Student: The target is the DDE Tnp4 domain of human putative nuclease HARBI1: VDCIHVAIKAPNAEDLSYVNRKGLHSLNCLMVCDIRGTLMTVETNWPGSLQDCAVLQQSSLSSQFEAGMHKDSWLLGDSSFFLRTWLMTPLHIPETPAEYRYNMAHSATHSVIEKTFRTLCSRFRCLDGSKGALQYSPEKSSHIILACCVLHN

The starting nanobody, numbered sequentially, is: ELQLVESGGGLVQAGGSLTVSCAASGFDIILYTMGWSRQAPGKERELVAYINTLGNTNYEDTVKGRFTISRDNAKNTLYLQMNSLKPEDTAMYYCARPDIFRPGLWYWGQGTQVTVSG

This is the structural model for those sequences.
């Protein structure tokens, strides 16, 4: 699991709910992929002012795991997320060889979603914030992002 | 404004089938993970089924194999097909959507009653 910000135009001059930490207007998109990089969960409508941990905590995905609907399953997340019984995160300060091996294994597996994001932004250039922002409302931008994710799969 | 209106509930005999519907307005259901919950008399509300934005579904164990969640994005309508109904399935059934601006909250409809006799 990880989040990616997709830049959008300011939806209203006075609305700061979409302004992220970099001062840009964005949607914070929550995504889960499998080991092949196939997207399994895509939520594209979270305001850019929400941090990744808040997006996950408030998401339907978190509610489903807490309700036990994903039995025998867990997610890997980066250090921006809080550890849960269903969410594995890197150790902040590994000290033993086993702890270093855990962080290496976690990083190797989690790199799949990082590669997936790079592939997605390479194939669908409108998602790459360095190439400009989507010039649409938050709702229409969410539709565009979801369509790109469907086409990626 | 956001509205969720459930319908299609009723009385059915054990072993029977029923489909409940949820007409959504004010938002596009394809952009959200949508769910069905139920509340039996004297019990807490429980999540029954969900369908995410990619069409992936999951079910609570006691309904798995009997219930099917689906959606028609063109009609902006969510469905729950309930087969092999049992008396313990008797409950008020609610359509649900996450609230993206309020933490941990869901928008719910008014519900539709399903009663399984026998």
């Amino acid at each position: 699991v990880d989040c990616i910000h997709v830049a959008i135009k300011a939806p209203n001059a006075e609305d700061l709910s979409y302004v992220n930490r970099k001062g840009l207007h964005s949607l914070n998109c929550l995504m889960v992929c499998d080991i092949r990089g196939t997207l399994m969960t895509v939520e594209t409508n979270w305001p850019g002012s929400l941090q990744d941990c808040a997006v996950l905590q408030q998401s339907s995905l978190s509610s489903q795991f807490e309700a036990g609907m994903h039995k025998d399953s867990w997610l890997l997340g980066d250090s921006s997320f809080f550890l849960r019984t269903w969410l594995m995160t890197p150790l902040h300060i590994p000290e033993t060889p086993a702890e270093y091996r855990y962080n290496m294994a976690h990083s190797a597996t989690h790199s799949v979603i990082e590669k997936t994001f790079r592939t997605l932004c390479s194939r669908f250039r409108c998602l790459d914030g360095s190439k400009g922002a989507l010039q649409y409302s938050p709702e229409k931008s969410s539709h565009i992002i979801l369509a790109c994710c469907v086409l990626h799969n | 404004e956001l509205q969720l209106v459930e319908s299609g509930g009723g009385l059915v005999q054990a072993g029977g089938s029923l489909t409940v519907s949820c007409a959504a307005s004010g938002f596009d259901i394809i952009l959200y993970t949508m769910g069905w919950s139920r509340q039996a008399p004297g019990k807490e509300r429980e999540l029954v089924a969900y369908i995410n934005t990619l069409g992936n579904t999951n079910y609570e164990d006691t309904v798995k194999g009997r219930f099917t969640i689906s959606r028609d994005n063109a009609k902006n309508t969510l469905y729950l097909q309930m087969n092999s109904l049992k008396p313990e399935d008797t409950a008020m059934y609610y359509c649900a959507r996450p609230d993206i601006f309020r933490p941990g909250l869901w928008y719910w409809g008014q519900g539709t009653q399903v009663t399984v006799s026998g």

Tutor: However plausible, the structures and binding effects here are computed rather than measured.

Student: The nanobody's Leu31 touches target Ser142, His143 and Asn45, and its Ile100 touches target Asn45 and Trp46. With leucine 31 to lysine and isoleucine 100 to phenylalanine, would you call the result a stronger or weaker binder?

Tutor: Far weaker, by prediction, so the start remains the running best. No reliable pose emerges. Partly burying lysine's charge may be costly, but either substitution could be responsible.

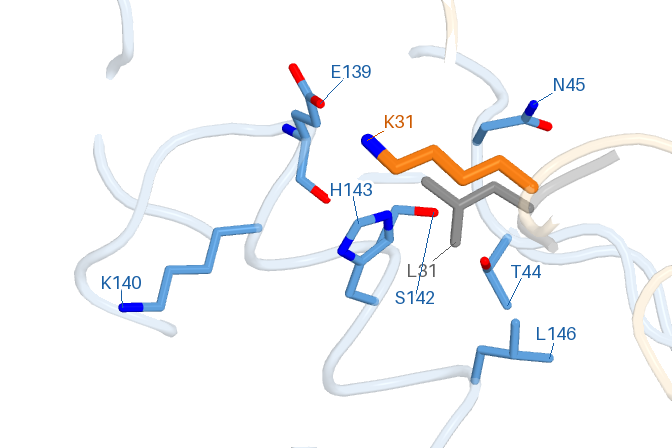
Leucine 31 to lysine near target Asn45, Ser142 and His143, with the old side chain gray, the new orange and the target blue. Dashes in these pictures mark polar contacts in a single prediction; a bond that most other predictions lack is treated as absent in the text.

Student: Tyr32 rests on target Asn45, and Leu54 on target Leu39, Met40, Thr41 and Val42. What happens to binding with tyrosine 32 to histidine and leucine 54 to isoleucine?

Tutor: Predicted binding probably weakens, so neither stays. His32 hydrogen-bonds to target Asn45, but Ile54 loses target Met40. Branching nearer the backbone may fit that strand less well.

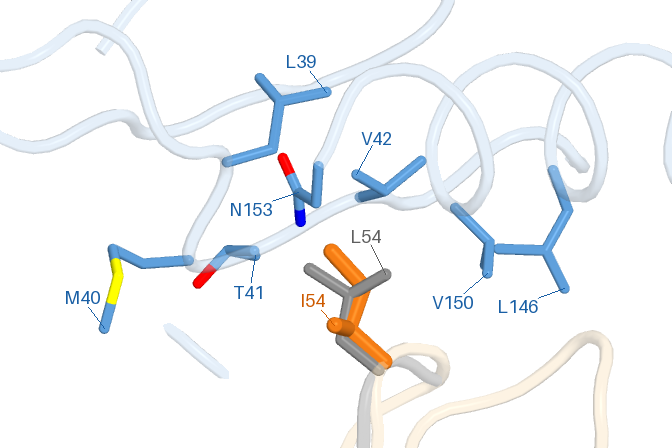
Leucine 54 to isoleucine beside target Leu39 through Val42.

Student: Thr53 hydrogen-bonds to target Val42's backbone and touches target Leu146, while Ile100 meets target Asn45 and Trp46. How do threonine 53 to serine and isoleucine 100 to arginine affect the thermodynamic favourability of binding?

Tutor: It goes up in the prediction, making this the running best. Ser53 loses its hydrogen bond, Arg100 keeps isoleucine's contacts, and binder Tyr32 and Asn58 gain hydrogen bonds to target Asn45 and His70. Arginine may suit the nearby acidic target Glu43, though its contribution isn't isolated.

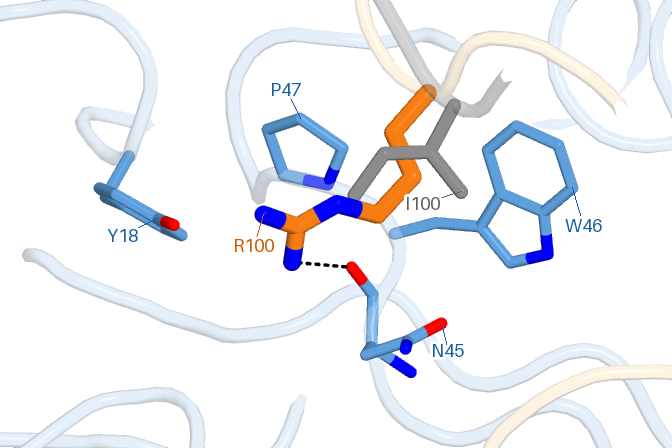
Isoleucine 100 to arginine beside target Asn45 and Trp46.

Student: Asn58 hydrogen-bonds to target Met69 and His70, and Phe101 lies against target Ser17, Tyr18 and Pro47. Does the mutant with asparagine 58 to glycine and phenylalanine 101 to histidine show enhanced affinity over the running best?

Tutor: No, predicted affinity is comparable, and neither is kept. Gly58 loses both bonds, while His101 hydrogen-bonds to target Ser17 and Tyr18, perhaps compensating.

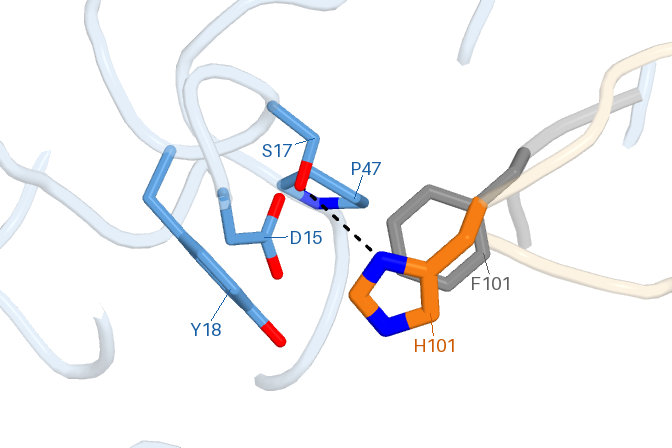
Phenylalanine 101 to histidine near target Ser17, Tyr18 and Pro47.

Student: Trp106 leans on target Ser60 and Ser63. If tryptophan 106 to histidine accompanies asparagine 58 to glycine, beside target Met69 and His70, is the binder stronger or weaker?

Tutor: Slightly stronger, as modelled, and both enter the running best. Gly58 has no lasting contact, and His106 only grazes target Ser63. The contacts don't explain the gain.

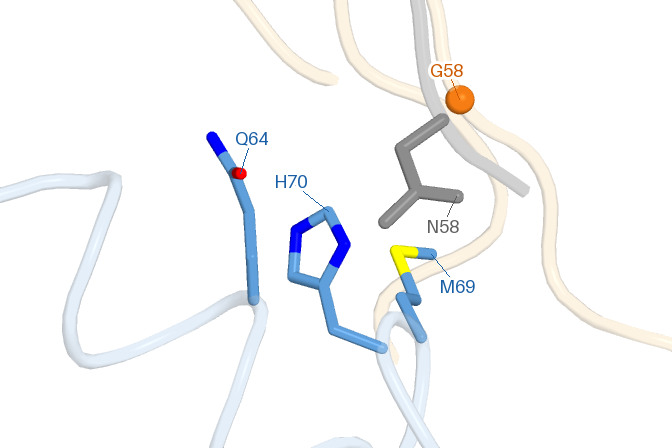
Asparagine 58 to glycine near target Met69 and His70.

Student: Thr33 hydrogen-bonds to target Glu43 and Ser60, and Leu54 covers target Leu39 through Val42. What happens with threonine 33 to asparagine and leucine 54 to methionine?

Tutor: Predicted binding gets much weaker, so both are dropped. Asn33 loses those bonds, and a salt bridge between binder Arg100 and target Glu43 disappears. Met54 leaves target Leu39 and reaches target Cys149 and Val150, perhaps too long for leucine's niche.

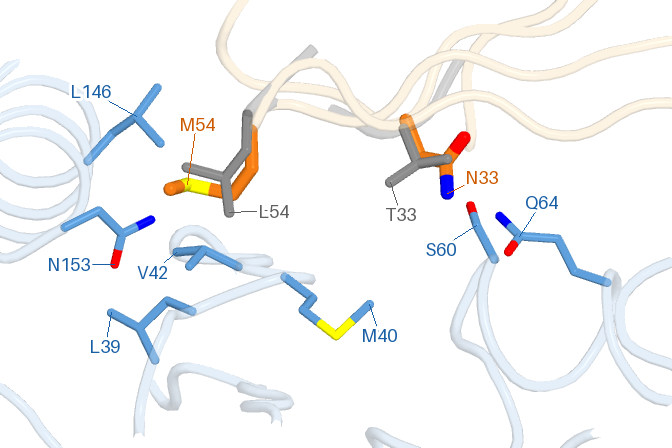
Leucine 54 to methionine and threonine 33 to asparagine, with target Leu39, Val42 and Ser60.

Student: Tyr50 contacts target Gln64, Met69 and His70, while Arg102 brushes target Gln58. How do tyrosine 50 to leucine and arginine 102 to tyrosine affect the favourability of binding?

Tutor: Computed favourability goes down, and the running best stands. Tyr102 gains a backbone hydrogen bond with target Gln58, but Leu50 loses target His70, and binder Thr33 loses its bond to target Glu43. The contacts don't single out a cause.

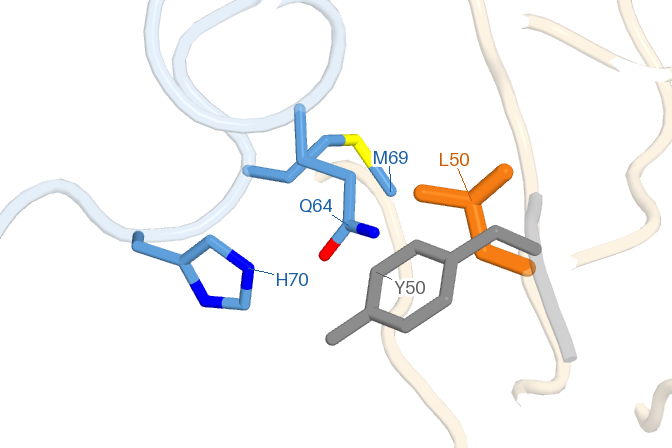
Tyrosine 50 to leucine beside target Gln64, Met69 and His70.

Student: Ile30 touches target Leu146, and Pro103 touches target Gln58. Do isoleucine 30 to methionine and proline 103 to asparagine enhance affinity?

Tutor: No, expected affinity is comparable, so neither is adopted. Met30 shifts to target His143, and Asn103 has no stable partner, suggesting that neither original contact is essential.

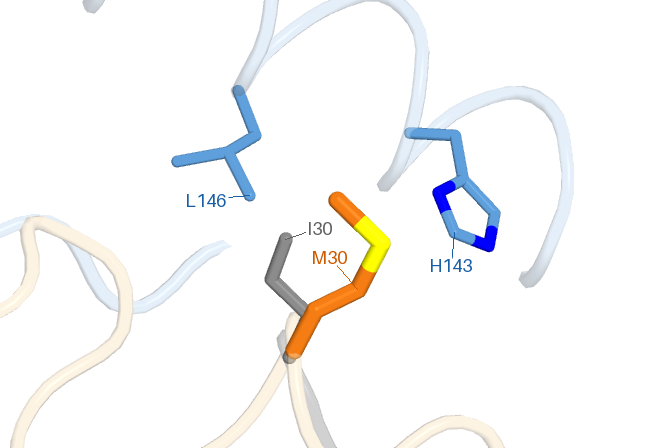
Isoleucine 30 to methionine near target His143 and Leu146.

Student: Leu54 sits on target Leu39 through Val42, and Tyr59 skims target Met69. Would leucine 54 to serine and tyrosine 59 to tryptophan make a stronger or weaker binder?

Tutor: Far weaker in the prediction, so both are discarded. The mutant has no dependable pose. Small, polar serine plausibly sacrifices a hydrophobic anchor, although tryptophan's bulk could also interfere.

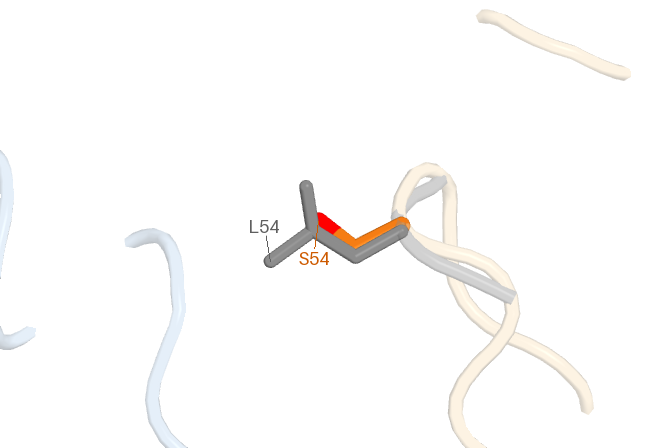
Leucine 54 to serine, with the old binder overlaid on the new pose.

Student: Asn56 hydrogen-bonds to target Met40's backbone, while Arg100 pairs with target Glu43 and lies along target Asn45 and Trp46. What happens with asparagine 56 to threonine and arginine 100 to phenylalanine?

Tutor: Modelled binding gets weaker, and neither stays. Phe100 adds contact with target Pro47 but cannot form the salt bridge, and Thr56 loses the hydrogen bond. Extra packing apparently fails to replace those polar interactions.

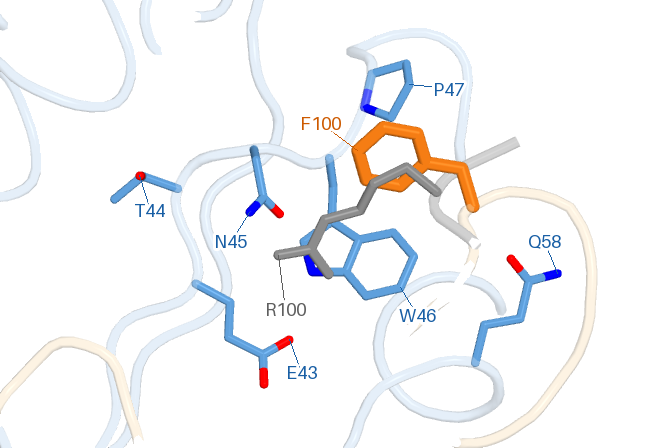
Arginine 100 to phenylalanine near target Glu43, Trp46 and Pro47.

Student: Asp28 hydrogen-bonds to target His143 but sits near target Glu139, also negative. Phe101 meets target Ser17, Tyr18 and Pro47. How is favourability affected by aspartate 28 to lysine and phenylalanine 101 to leucine?

Tutor: It is predicted to be essentially unaffected, so the running best holds. Both new residues make only glancing contact. Relief of charge repulsion may offset the lost interactions.

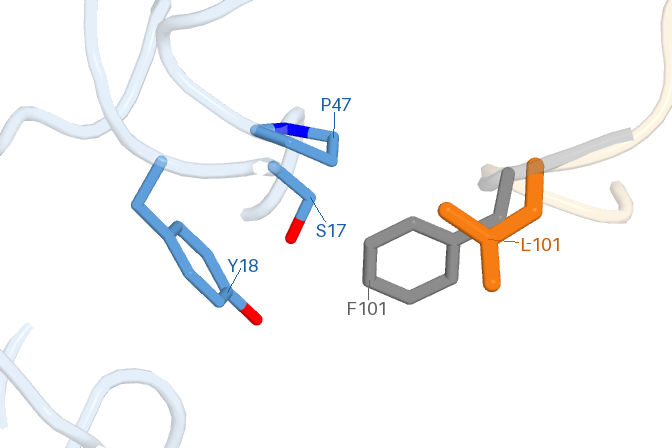
Phenylalanine 101 to leucine near target Ser17, Tyr18 and Pro47.

Student: Asp28 still borders target Glu139 and His143, and Tyr50 target Gln64, Met69 and His70. Does the mutant with aspartate 28 to tyrosine and tyrosine 50 to serine show enhanced affinity?

Tutor: No, computed affinity is comparable, and it is set aside. Tyr28 rests against target Glu139 and His143 without charge repulsion, while Ser50 hardly reaches the target. A gain may balance a loss.

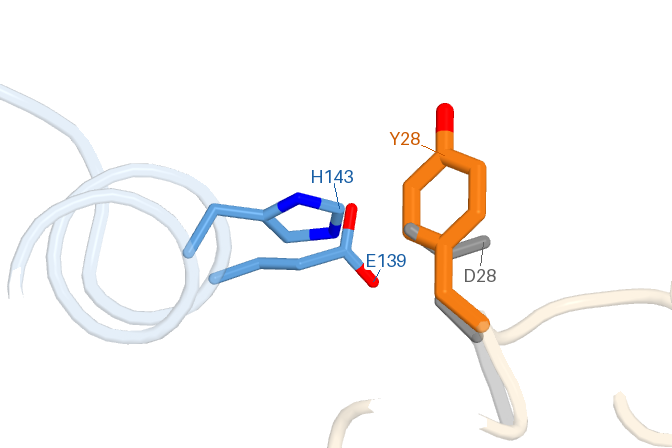
Aspartate 28 to tyrosine beside target Glu139 and His143.

Student: Leu105 has no persistent target contact, and His106 grazes target Ser63. With leucine 105 to glutamine and histidine 106 to asparagine, is the binder stronger or weaker?

Tutor: Stronger, by prediction, and this becomes the running best. Neither new residue steadily touches the target, so contacts offer no explanation. Polar side chains may simply suit an exposed stretch of CDR3.

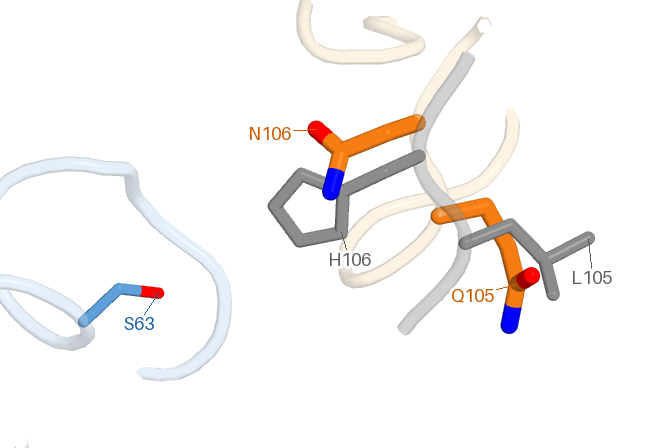
Histidine 106 to asparagine and leucine 105 to glutamine, with target Ser63.

Student: Phe101 covers target Ser17, Tyr18 and Pro47, and Gly104 brushes target Gln58. What happens with phenylalanine 101 to serine and glycine 104 to serine?

Tutor: Predicted binding probably gets weaker, so neither is retained. Ser101 loses the patch, and Ser104 only skims target Gln57 and Gln58. Serine may be too small to replace the ring.

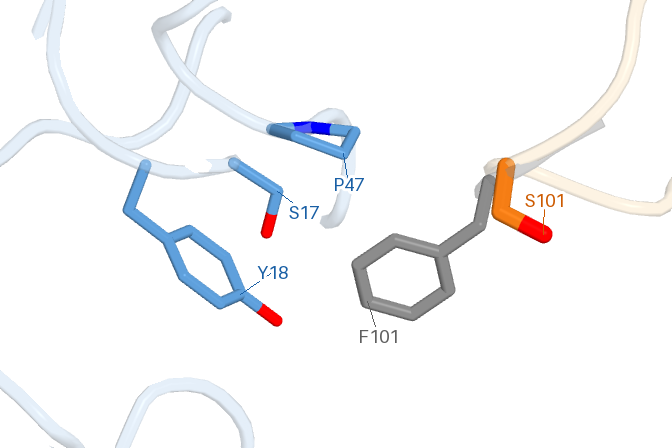
Phenylalanine 101 to serine near target Ser17, Tyr18 and Pro47.

Student: Leu31 contacts target Ser142 and His143, and Arg100 pairs with target Glu43. How do leucine 31 to serine and arginine 100 to phenylalanine affect favourability?

Tutor: It probably goes down, as modelled, leaving the running best unchanged. Ser31 hydrogen-bonds to target His143, but binder Asp28 lets go of that residue. Phe100 keeps the packing without the salt bridge, again suggesting that the charge matters.

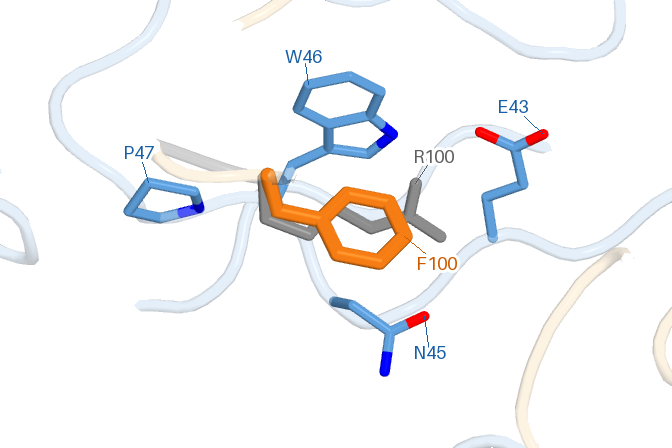
Arginine 100 to phenylalanine beside target Glu43, Asn45 and Trp46.

Student: Thr33 now simply rests on target Ser60, and Leu54 on target Leu39 through Val42. Would threonine 33 to tyrosine and leucine 54 to methionine give a stronger or weaker binder?

Tutor: Much weaker, the prediction says, so both go. Tyr33 spreads across target Glu43, Ser59 and Ser60, while Met54 trades target Leu39 for Val150. Crowding is plausible, but methionine has only appeared alongside a larger residue 33, so their effects are inseparable.

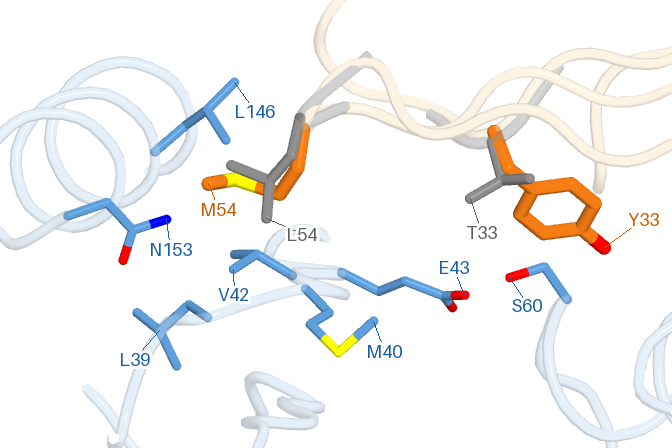
Leucine 54 to methionine and threonine 33 to tyrosine, with target Leu39, Glu43 and Ser60.

Student: Arg100 bridges to target Glu43, and Phe101 touches target Ser17, Tyr18 and Pro47. Do arginine 100 to leucine and phenylalanine 101 to glycine enhance affinity over the running best?

Tutor: No, predicted affinity is probably diminished, and neither is kept. Leu100 still touches target Asn45 and Trp46, but the salt bridge and ring contacts vanish. Either loss could matter.

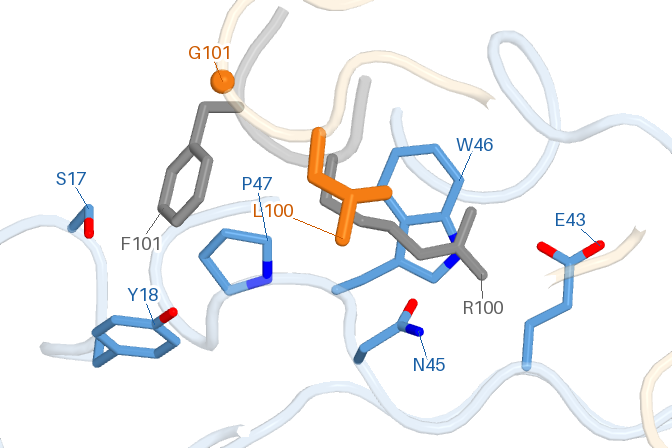
Arginine 100 to leucine and phenylalanine 101 to glycine, with target Tyr18, Glu43 and Pro47.

Student: Which design is best overall?

Tutor: The one carrying Ser53, Gly58, Arg100, Gln105 and Asn106. It is predicted to bind far better than the start, with moderate confidence in its interface: ELQLVESGGGLVQAGGSLTVSCAASGFDIILYTMGWSRQAPGKERELVAYINSLGNTGYEDTVKGRFTISRDNAKNTLYLQMNSLKPEDTAMYYCARPDRFRPGQNYWGQGTQVTVSG

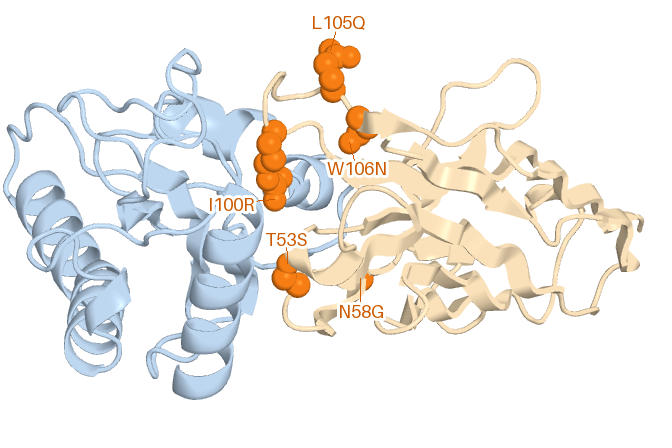
The final complex, with the target pale blue, the binder pale orange and side chains differing from the start as orange spheres.

Student: What does this target want from a binder?

Tutor: Substitutions come in pairs here, so individual roles are inferred. The predictions favour hydrophobic Leu54 against target Leu39 through Val42, flanked by binder Asn52 and Asn56 hydrogen-bonding to target Met40's backbone. They also favour long, positive Arg100 by target Glu43, compact Thr33 by target Ser60, and nonpolar Leu31 against target Ser142 and His143.

Binder position 101 seems to need some bulk near target Pro47, with histidine and leucine tolerated in their pairings. Positions 28, 30 and 103 look permissive, and 105 and 106 suit polar amides. The predictions argue against replacing Leu54 or Leu31, enlarging Thr33, removing Arg100's charge, or shrinking Phe101 to serine or glycine.